Mutational analysis of a minibinder against a Rhizobium head decoration protein

The target, a head decoration protein from Rhizobium, had the sequence: MAEFVGAHVEMGIAVKAGGSELFHPIWSETIALGGTTTQEAAGAPTLKDITVAGTLVFRVRAQSAGPIFVAKGKTPDATKAVSTAPASARAHLLASEKRDFPAAVGDKITIVSAA

The starting design, a 67-residue minibinder, had the sequence: SNADNGEPYSPEEFEELERHAEAFAEEKPEAREFLEKAKKSGEVNEYRALLIILRILYLKRQAERQQ

Folding the sequences together gives this model.
Amino acid sequence: MAEFVGAHVEMGIAVKAGGSELFHPIWSETIALGGTTTQEAAGAPTLKDITVAGTLVFRVRAQSAGPIFVAKGKTPDATKAVSTAPASARAHLLASEKRDFPAAVGDKITIVSAA
Amino acid sequence: SNADNGEPYSPEEFEELERHAEAFAEEKPEAREFLEKAKKSGEVNEYRALLIILRILYLKRQAERQQ
């Protein structure tokens, strides 16, 4: 099996049901270093008088080859060491690390090498 | 660059998701209406999101009925 480079991104809904927390993916996308997901965070329309305790989540798994920086937003930018805006605020993931991020409808994920 | 768009569900898993969502929608006209809109719009991710929410509601309702 060929090792992927970049990150694998899942976007979905995380919800507690029956005492467990379950992740329900809507889409997934593997992106290269320097890449941005083509797909955006998506949610369902609001239904009258219905409340669901699920949250929109990006689940990001970093390449095994080395660490990455991850940013999220409508126009995310993972290249800034010092951020003054949410879309350029970046997280550091170790190689092979998997981490969940809250997602807002319309957000994308972008990554760069952190090595 | 962003060449791969993965489908997270096998055909069997997706059919089950649809069955559960439809079962809930039969009791909720608003949900039926949104399902029909999402299907016709071609907004695949909104449709999947709606199916997931309706399945969660279906499973919650089934659990409550078993108490």

The site combined target strands bearing Ile13, Val15 and His24 to Trp27 with a loop running from Gly43 to Val52. The binder covered it mainly with its third helix, flanked by its N-terminal loop and the other two helices. All structures and binding changes described here were computed, and none was measured experimentally. Each step mutated the best design so far, termed the template.

Following mutation of phenylalanine 24 to leucine, asparagine 45 to leucine, leucine 50 to glutamate and isoleucine 52 to phenylalanine, the binder was predicted to bind far more weakly. No reliable pose emerged. Glu50 placed a charge where leucine had met target Ala44, and Phe52 may have crowded target Ile13 and His24.

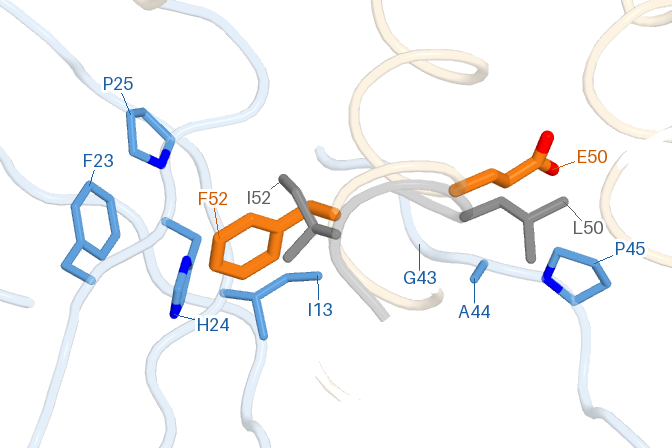
Isoleucine 52 to phenylalanine and leucine 50 to glutamate, laid onto the template's pose near target Ile13, His24 and Ala44, with old side chains gray, new ones orange and target residues blue. In every panel, a dashed line is a polar contact in that particular model; only those that persist from model to model count as bonds in the text.

The variant combining phenylalanine 34 to leucine, isoleucine 53 to tyrosine and leucine 54 to methionine was expected to be much less able to bind. It could not be placed with confidence. Binder Ile53 had nestled among target Ile13, Ala44 and Val52, a nonpolar space perhaps too tight for tyrosine.

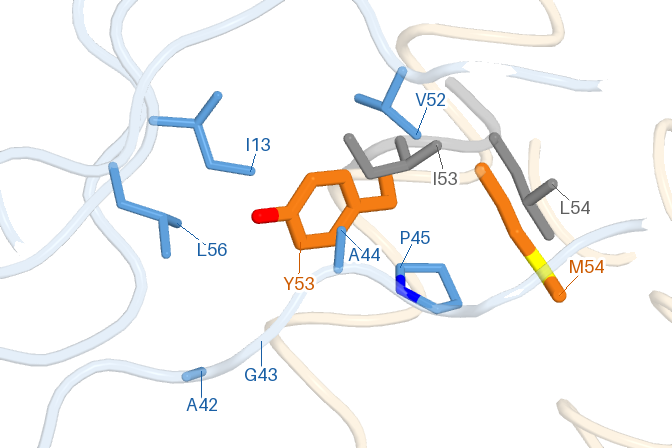
Isoleucine 53 to tyrosine and leucine 54 to methionine, near target Ile13, Ala44 and Val52.

With asparagine 2 to serine, aspartate 4 to valine and phenylalanine 34 to valine, the binder performed better than the template in prediction and replaced it. Binder Val34 kept phenylalanine's contacts with target Pro45 and Leu47, which binder Leu50 now also reached, although binder Phe24 left target Ile50. Ser2 and Val4 only grazed target Thr30. The smaller residue at 34 may have let the helices settle against the loop.

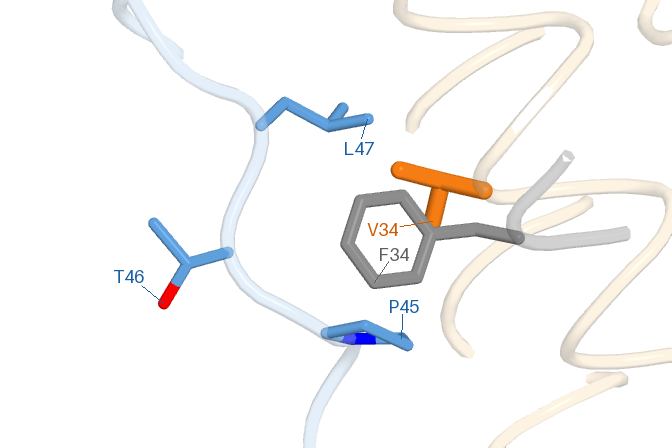
Phenylalanine 34 to valine, beside target Pro45, Thr46 and Leu47.

When valine 4 to glycine, asparagine 5 to proline, leucine 57 to alanine and lysine 60 to arginine were introduced, predicted binding improved, and all were carried forward. Binder Arg60 hydrogen-bonded to the backbone of target Lys16, whereas lysine had found no lasting partner. Ala57 largely gave up leucine's contacts with target Ile50 and Val52, but binder Phe24 and Ile56, respectively, took them up. Gly4 and Pro5 made no stable contact.

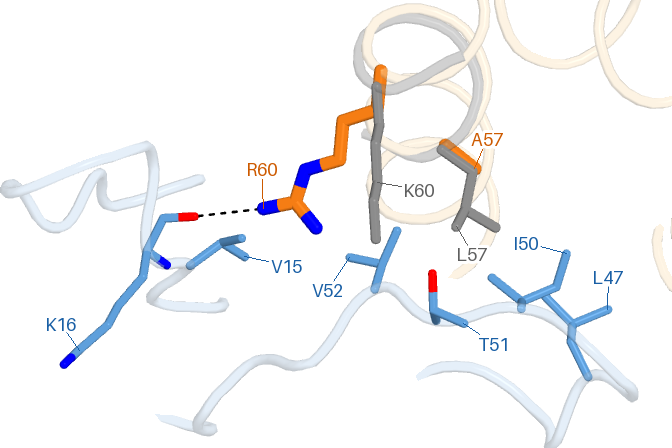
Leucine 57 to alanine and lysine 60 to arginine, near target Lys16, Ile50 and Val52.

Modeling suggested that, upon mutation of tyrosine 9 to methionine, phenylalanine 24 to tryptophan and alanine 49 to leucine, the binder lost much of its affinity. Its position became uncertain. Methionine could not reproduce the hydrogen bond from binder Tyr9 to the backbone of target Pro25, and leucine probably overfilled alanine's place against target Ile26, Gly43 and Ala44.

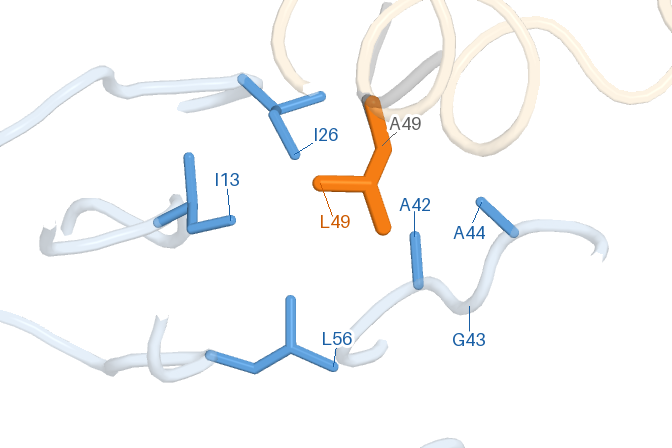
Alanine 49 to leucine, facing target Ile26, Gly43 and Ala44.

Following glutamate 46 to aspartate, arginine 48 to histidine and isoleucine 56 to leucine, computed binding was far weaker, with no dependable pose. Histidine was probably too short to replace the hydrogen bond from binder Arg48 to the backbone of target Ile26. Leucine also changed the shape presented to target Val15, His24 and Val52.

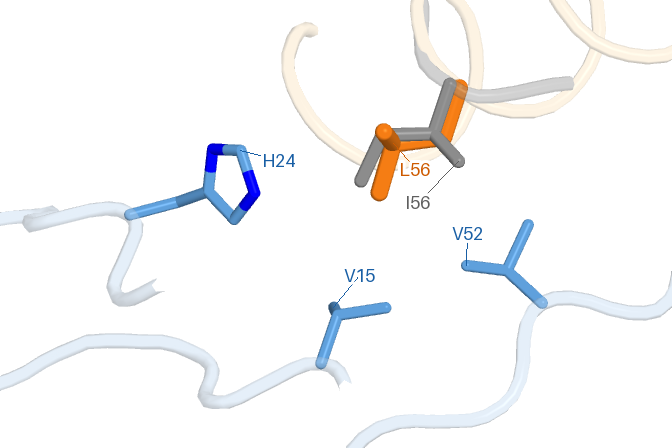
Isoleucine 56 to leucine, beside target Val15, His24 and Val52.

The variant carrying proline 8 to methionine, valine 34 to tryptophan and isoleucine 56 to tyrosine was predicted to be less able to bind. Binder Met8 extended to target Ile26 and Ser28, Trp34 kept valine's contacts, and Tyr56 reached target Ala17 and hydrogen-bonded to target His24. However, binder Tyr9, Ala49 and Leu50 lost packing against target Pro25, Ile26 and Leu47, respectively, suggesting that the added bulk displaced them.

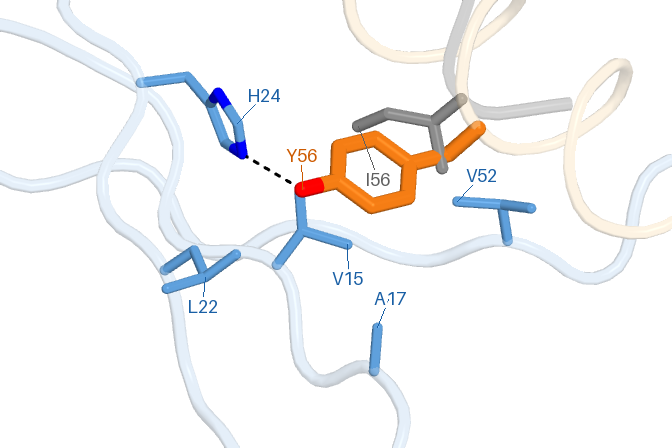
Isoleucine 56 to tyrosine, among target Val15, Ala17, His24 and Val52.

Against the target, the combination of tyrosine 9 to asparagine, glutamate 46 to aspartate, alanine 49 to glutamate and leucine 54 to valine was predicted to perform far worse than the template. No convincing complex formed. Binder positions 46 and 54 had been peripheral, so likelier causes were the loss of Tyr9 and a carboxylate forced against target Ile26 and Ala44.

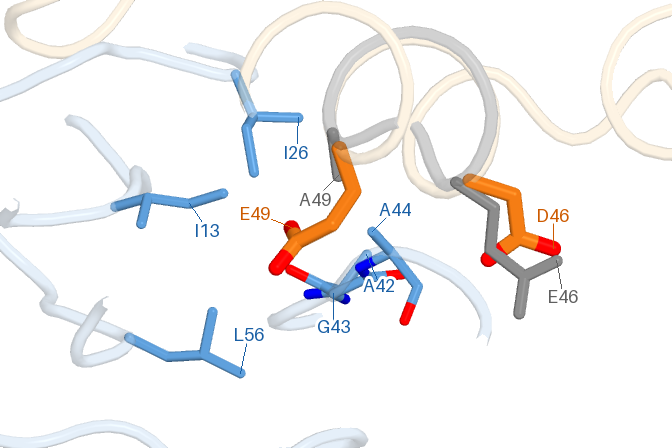
Alanine 49 to glutamate and glutamate 46 to aspartate, laid onto the template's pose near target Ile26, Gly43 and Ala44.

When glutamate 7 to glutamine, alanine 57 to isoleucine and arginine 60 to alanine were introduced, modeled binding was weakened. Binder Gln7 lost a marginal contact with target Ser28, and Ala60 could not hydrogen-bond to target Lys16. Ile57 gained packing against target Ile50, but binder Ile56 withdrew from target Val15 and Val52, so this end of the helix appeared less well anchored.

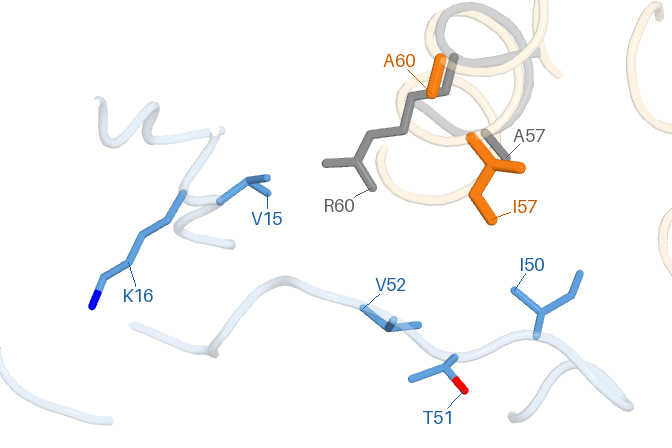
Alanine 57 to isoleucine and arginine 60 to alanine, near target Lys16, Ile50 and Val52.

Modeling suggested a large loss of affinity upon proline 8 to phenylalanine, isoleucine 52 to histidine and arginine 60 to valine. The binding mode was unresolved. These mutations removed a rigid residue lying against target Pro25 and Trp27, set a polar ring beside target Ile13 and gave up the hydrogen bond to target Lys16; any could have contributed.

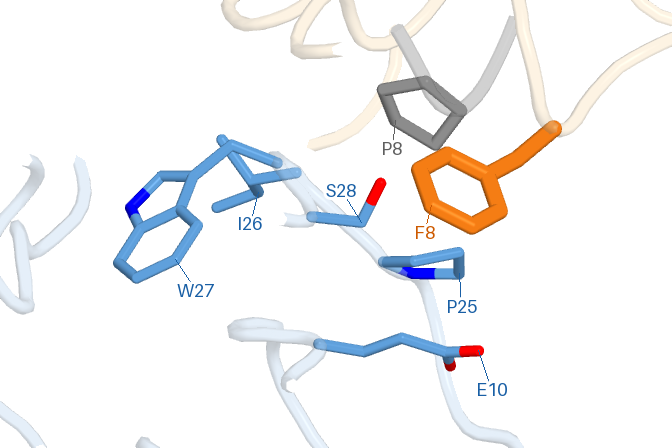
Proline 8 to phenylalanine, beside target Pro25, Ile26 and Trp27.

Following proline 8 to glutamate, phenylalanine 24 to isoleucine, glutamate 46 to arginine and alanine 49 to threonine, the binder was expected to bind much more weakly. It had no well-defined pose. Even threonine may have been too large against target Gly43 and Ala44, while glutamate was a poor chemical match for target Pro25 and Trp27.

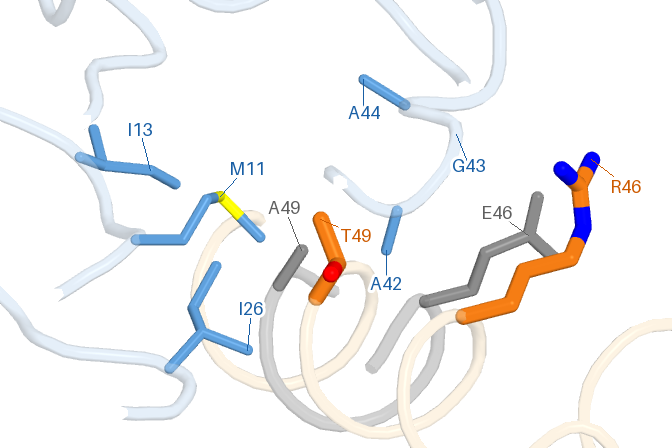
Alanine 49 to threonine and glutamate 46 to arginine, near target Ile26, Ala42, Gly43 and Ala44.

The variant with tyrosine 9 to alanine, phenylalanine 24 to glutamate, valine 34 to glutamate and isoleucine 56 to valine was predicted to be far less able to bind. It could not be positioned reliably. Charges replaced the groups that had covered target Ile50, Pro45 and Leu47, and the other mutations trimmed interface side chains, presumably eroding the hydrophobic contact.

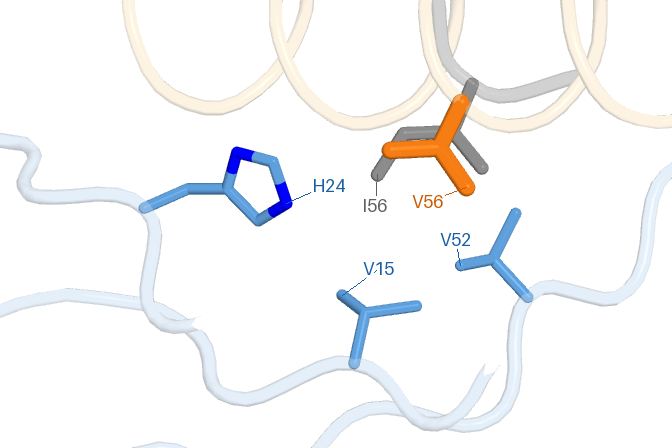
Isoleucine 56 to valine, facing target Val15, His24 and Val52.

With asparagine 45, alanine 49 and alanine 57 each mutated to phenylalanine, the binder performed far worse than the template in prediction. No trustworthy pose remained. Binder Asn45 and Ala49 had both lain against target Ile26, where aromatic rings probably held the helix away.

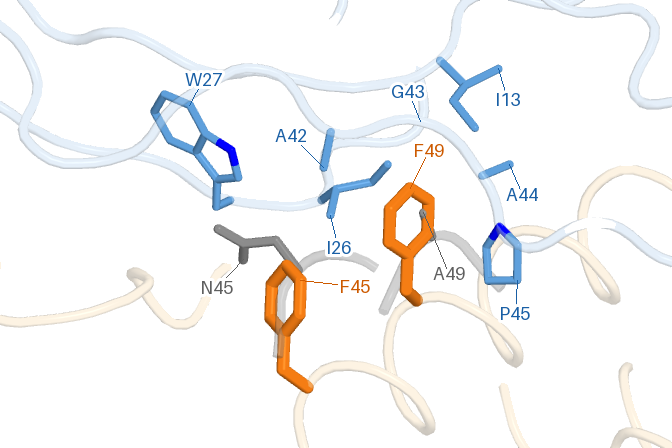
Alanine 49 and asparagine 45 to phenylalanine, near target Ile26, Trp27, Gly43 and Ala44.

When alanine 3 to tyrosine, glutamate 7 to aspartate and valine 34 to isoleucine were introduced, predicted binding improved greatly, giving a new template. Where alanine had made no lasting contact, binder Tyr3 lay against target Val5, Thr30, Ile31 and Ala32 and hydrogen-bonded to the Val5 backbone. Binder Gly4 paired with target Thr30 through their backbones, and binder Pro5 met target Glu29. Asp7 stayed marginal, while Ile34 kept target Leu47 but lost Pro45. Anchoring of the N-terminal loop was the likeliest explanation, although no mutation was tested alone.

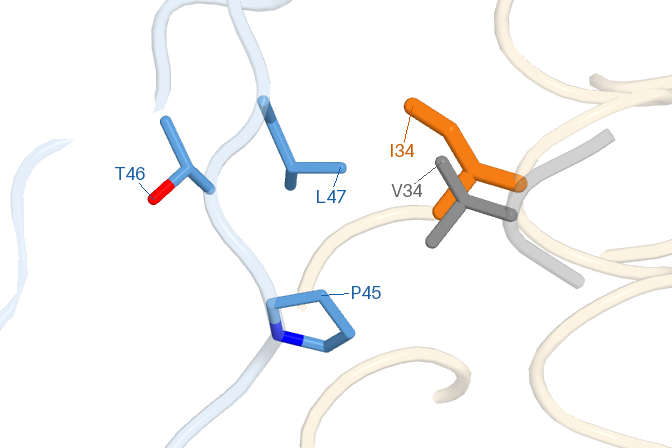
Valine 34 to isoleucine, beside target Pro45, Thr46 and Leu47.

Modeling suggested that, upon serine 2 to asparagine, valine 44 to alanine and asparagine 45 to tyrosine, the binder lost considerable affinity. Binder positions 2 and 44 contributed little contact before or after. Tyr45 retained target Ile26 and Trp27 and hydrogen-bonded to the backbone of target Ala42, but binder Ala49 left target Gly43, and binder Ile52 and Ile53 left target Ile13. The ring may have levered the helix out of place.

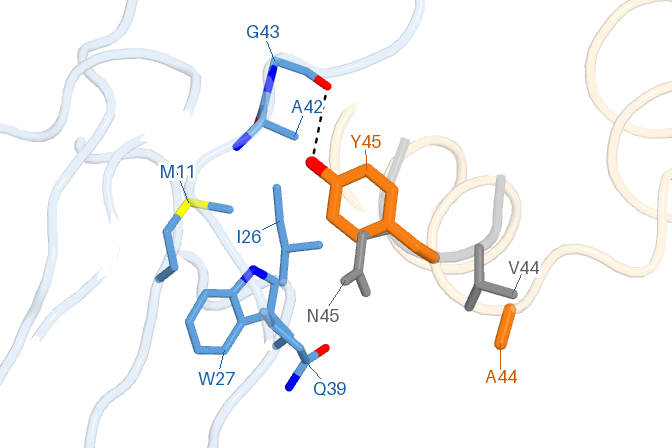
Asparagine 45 to tyrosine and valine 44 to alanine, near target Ile26, Trp27 and Ala42.

Following serine 2 to asparagine, phenylalanine 24 to isoleucine and asparagine 45 to tyrosine, predicted binding was much weaker. Binder Tyr45 kept only target Trp27, and Ile24 scarcely reached target Ile50. Binder Ala49 and Ile52 again lost target Gly43 and Ile13, respectively, which pointed to Tyr45, although Asn2 was also common to both variants.

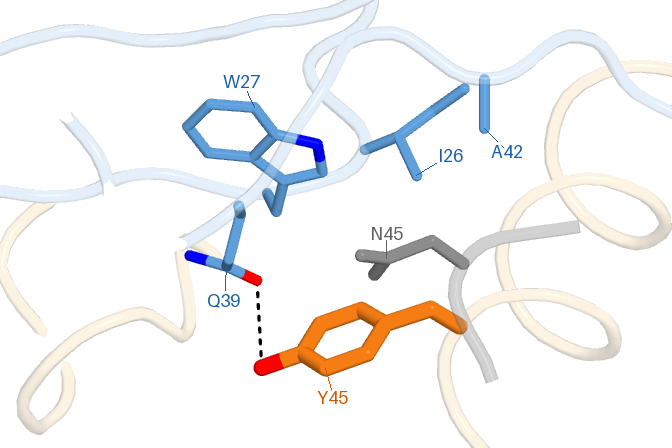
Asparagine 45 to tyrosine, near target Ile26, Trp27, Gln39 and Ala42.

The best design carried Ser2, Tyr3, Gly4, Pro5, Asp7, Ile34, Ala57 and Arg60, had a confidently modeled interface and was predicted to bind far better than the starting design. Its sequence was: SSYGPGDPYSPEEFEELERHAEAFAEEKPEAREILEKAKKSGEVNEYRALLIILRIAYLRRQAERQQ

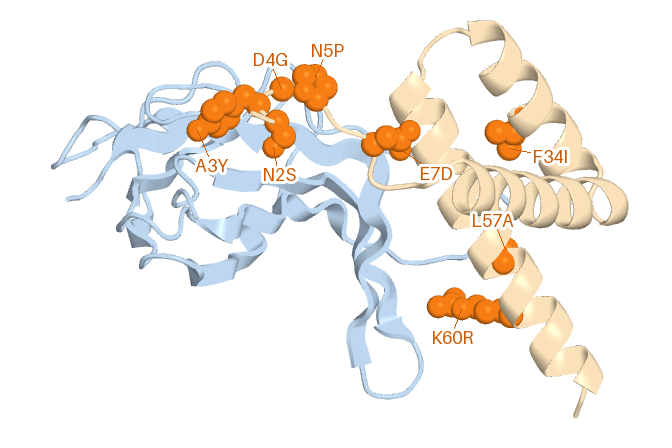
The final complex, with the target pale blue, the binder pale orange and side chains differing from the start as orange spheres.

Although the mutations came in groups, the predictions favored a consistent arrangement. The binder's third helix carried the core, with alanine at 49 against target Gly43 and Ala44, leucine at 50 against target Pro45 and Leu47, and isoleucines at 52, 53 and 56 over target Ile13, Val15, His24 and Val52. Compact residues were preferred at binder positions 45 and 57, and arginines at 48 and 60 reached the target backbone. Binder Phe24 and a branched aliphatic residue at 34 covered target Ile50 and Leu47. In the binder's N-terminal loop, the predictions favored Pro8 and Tyr9 against target Pro25, and Tyr3 followed by glycine along target Thr30 to Ala32. They disfavored anything larger than alanine at binder position 49, charge on the nonpolar face, and aromatic rings within the third helix's contact surface, even where these added a hydrogen bond.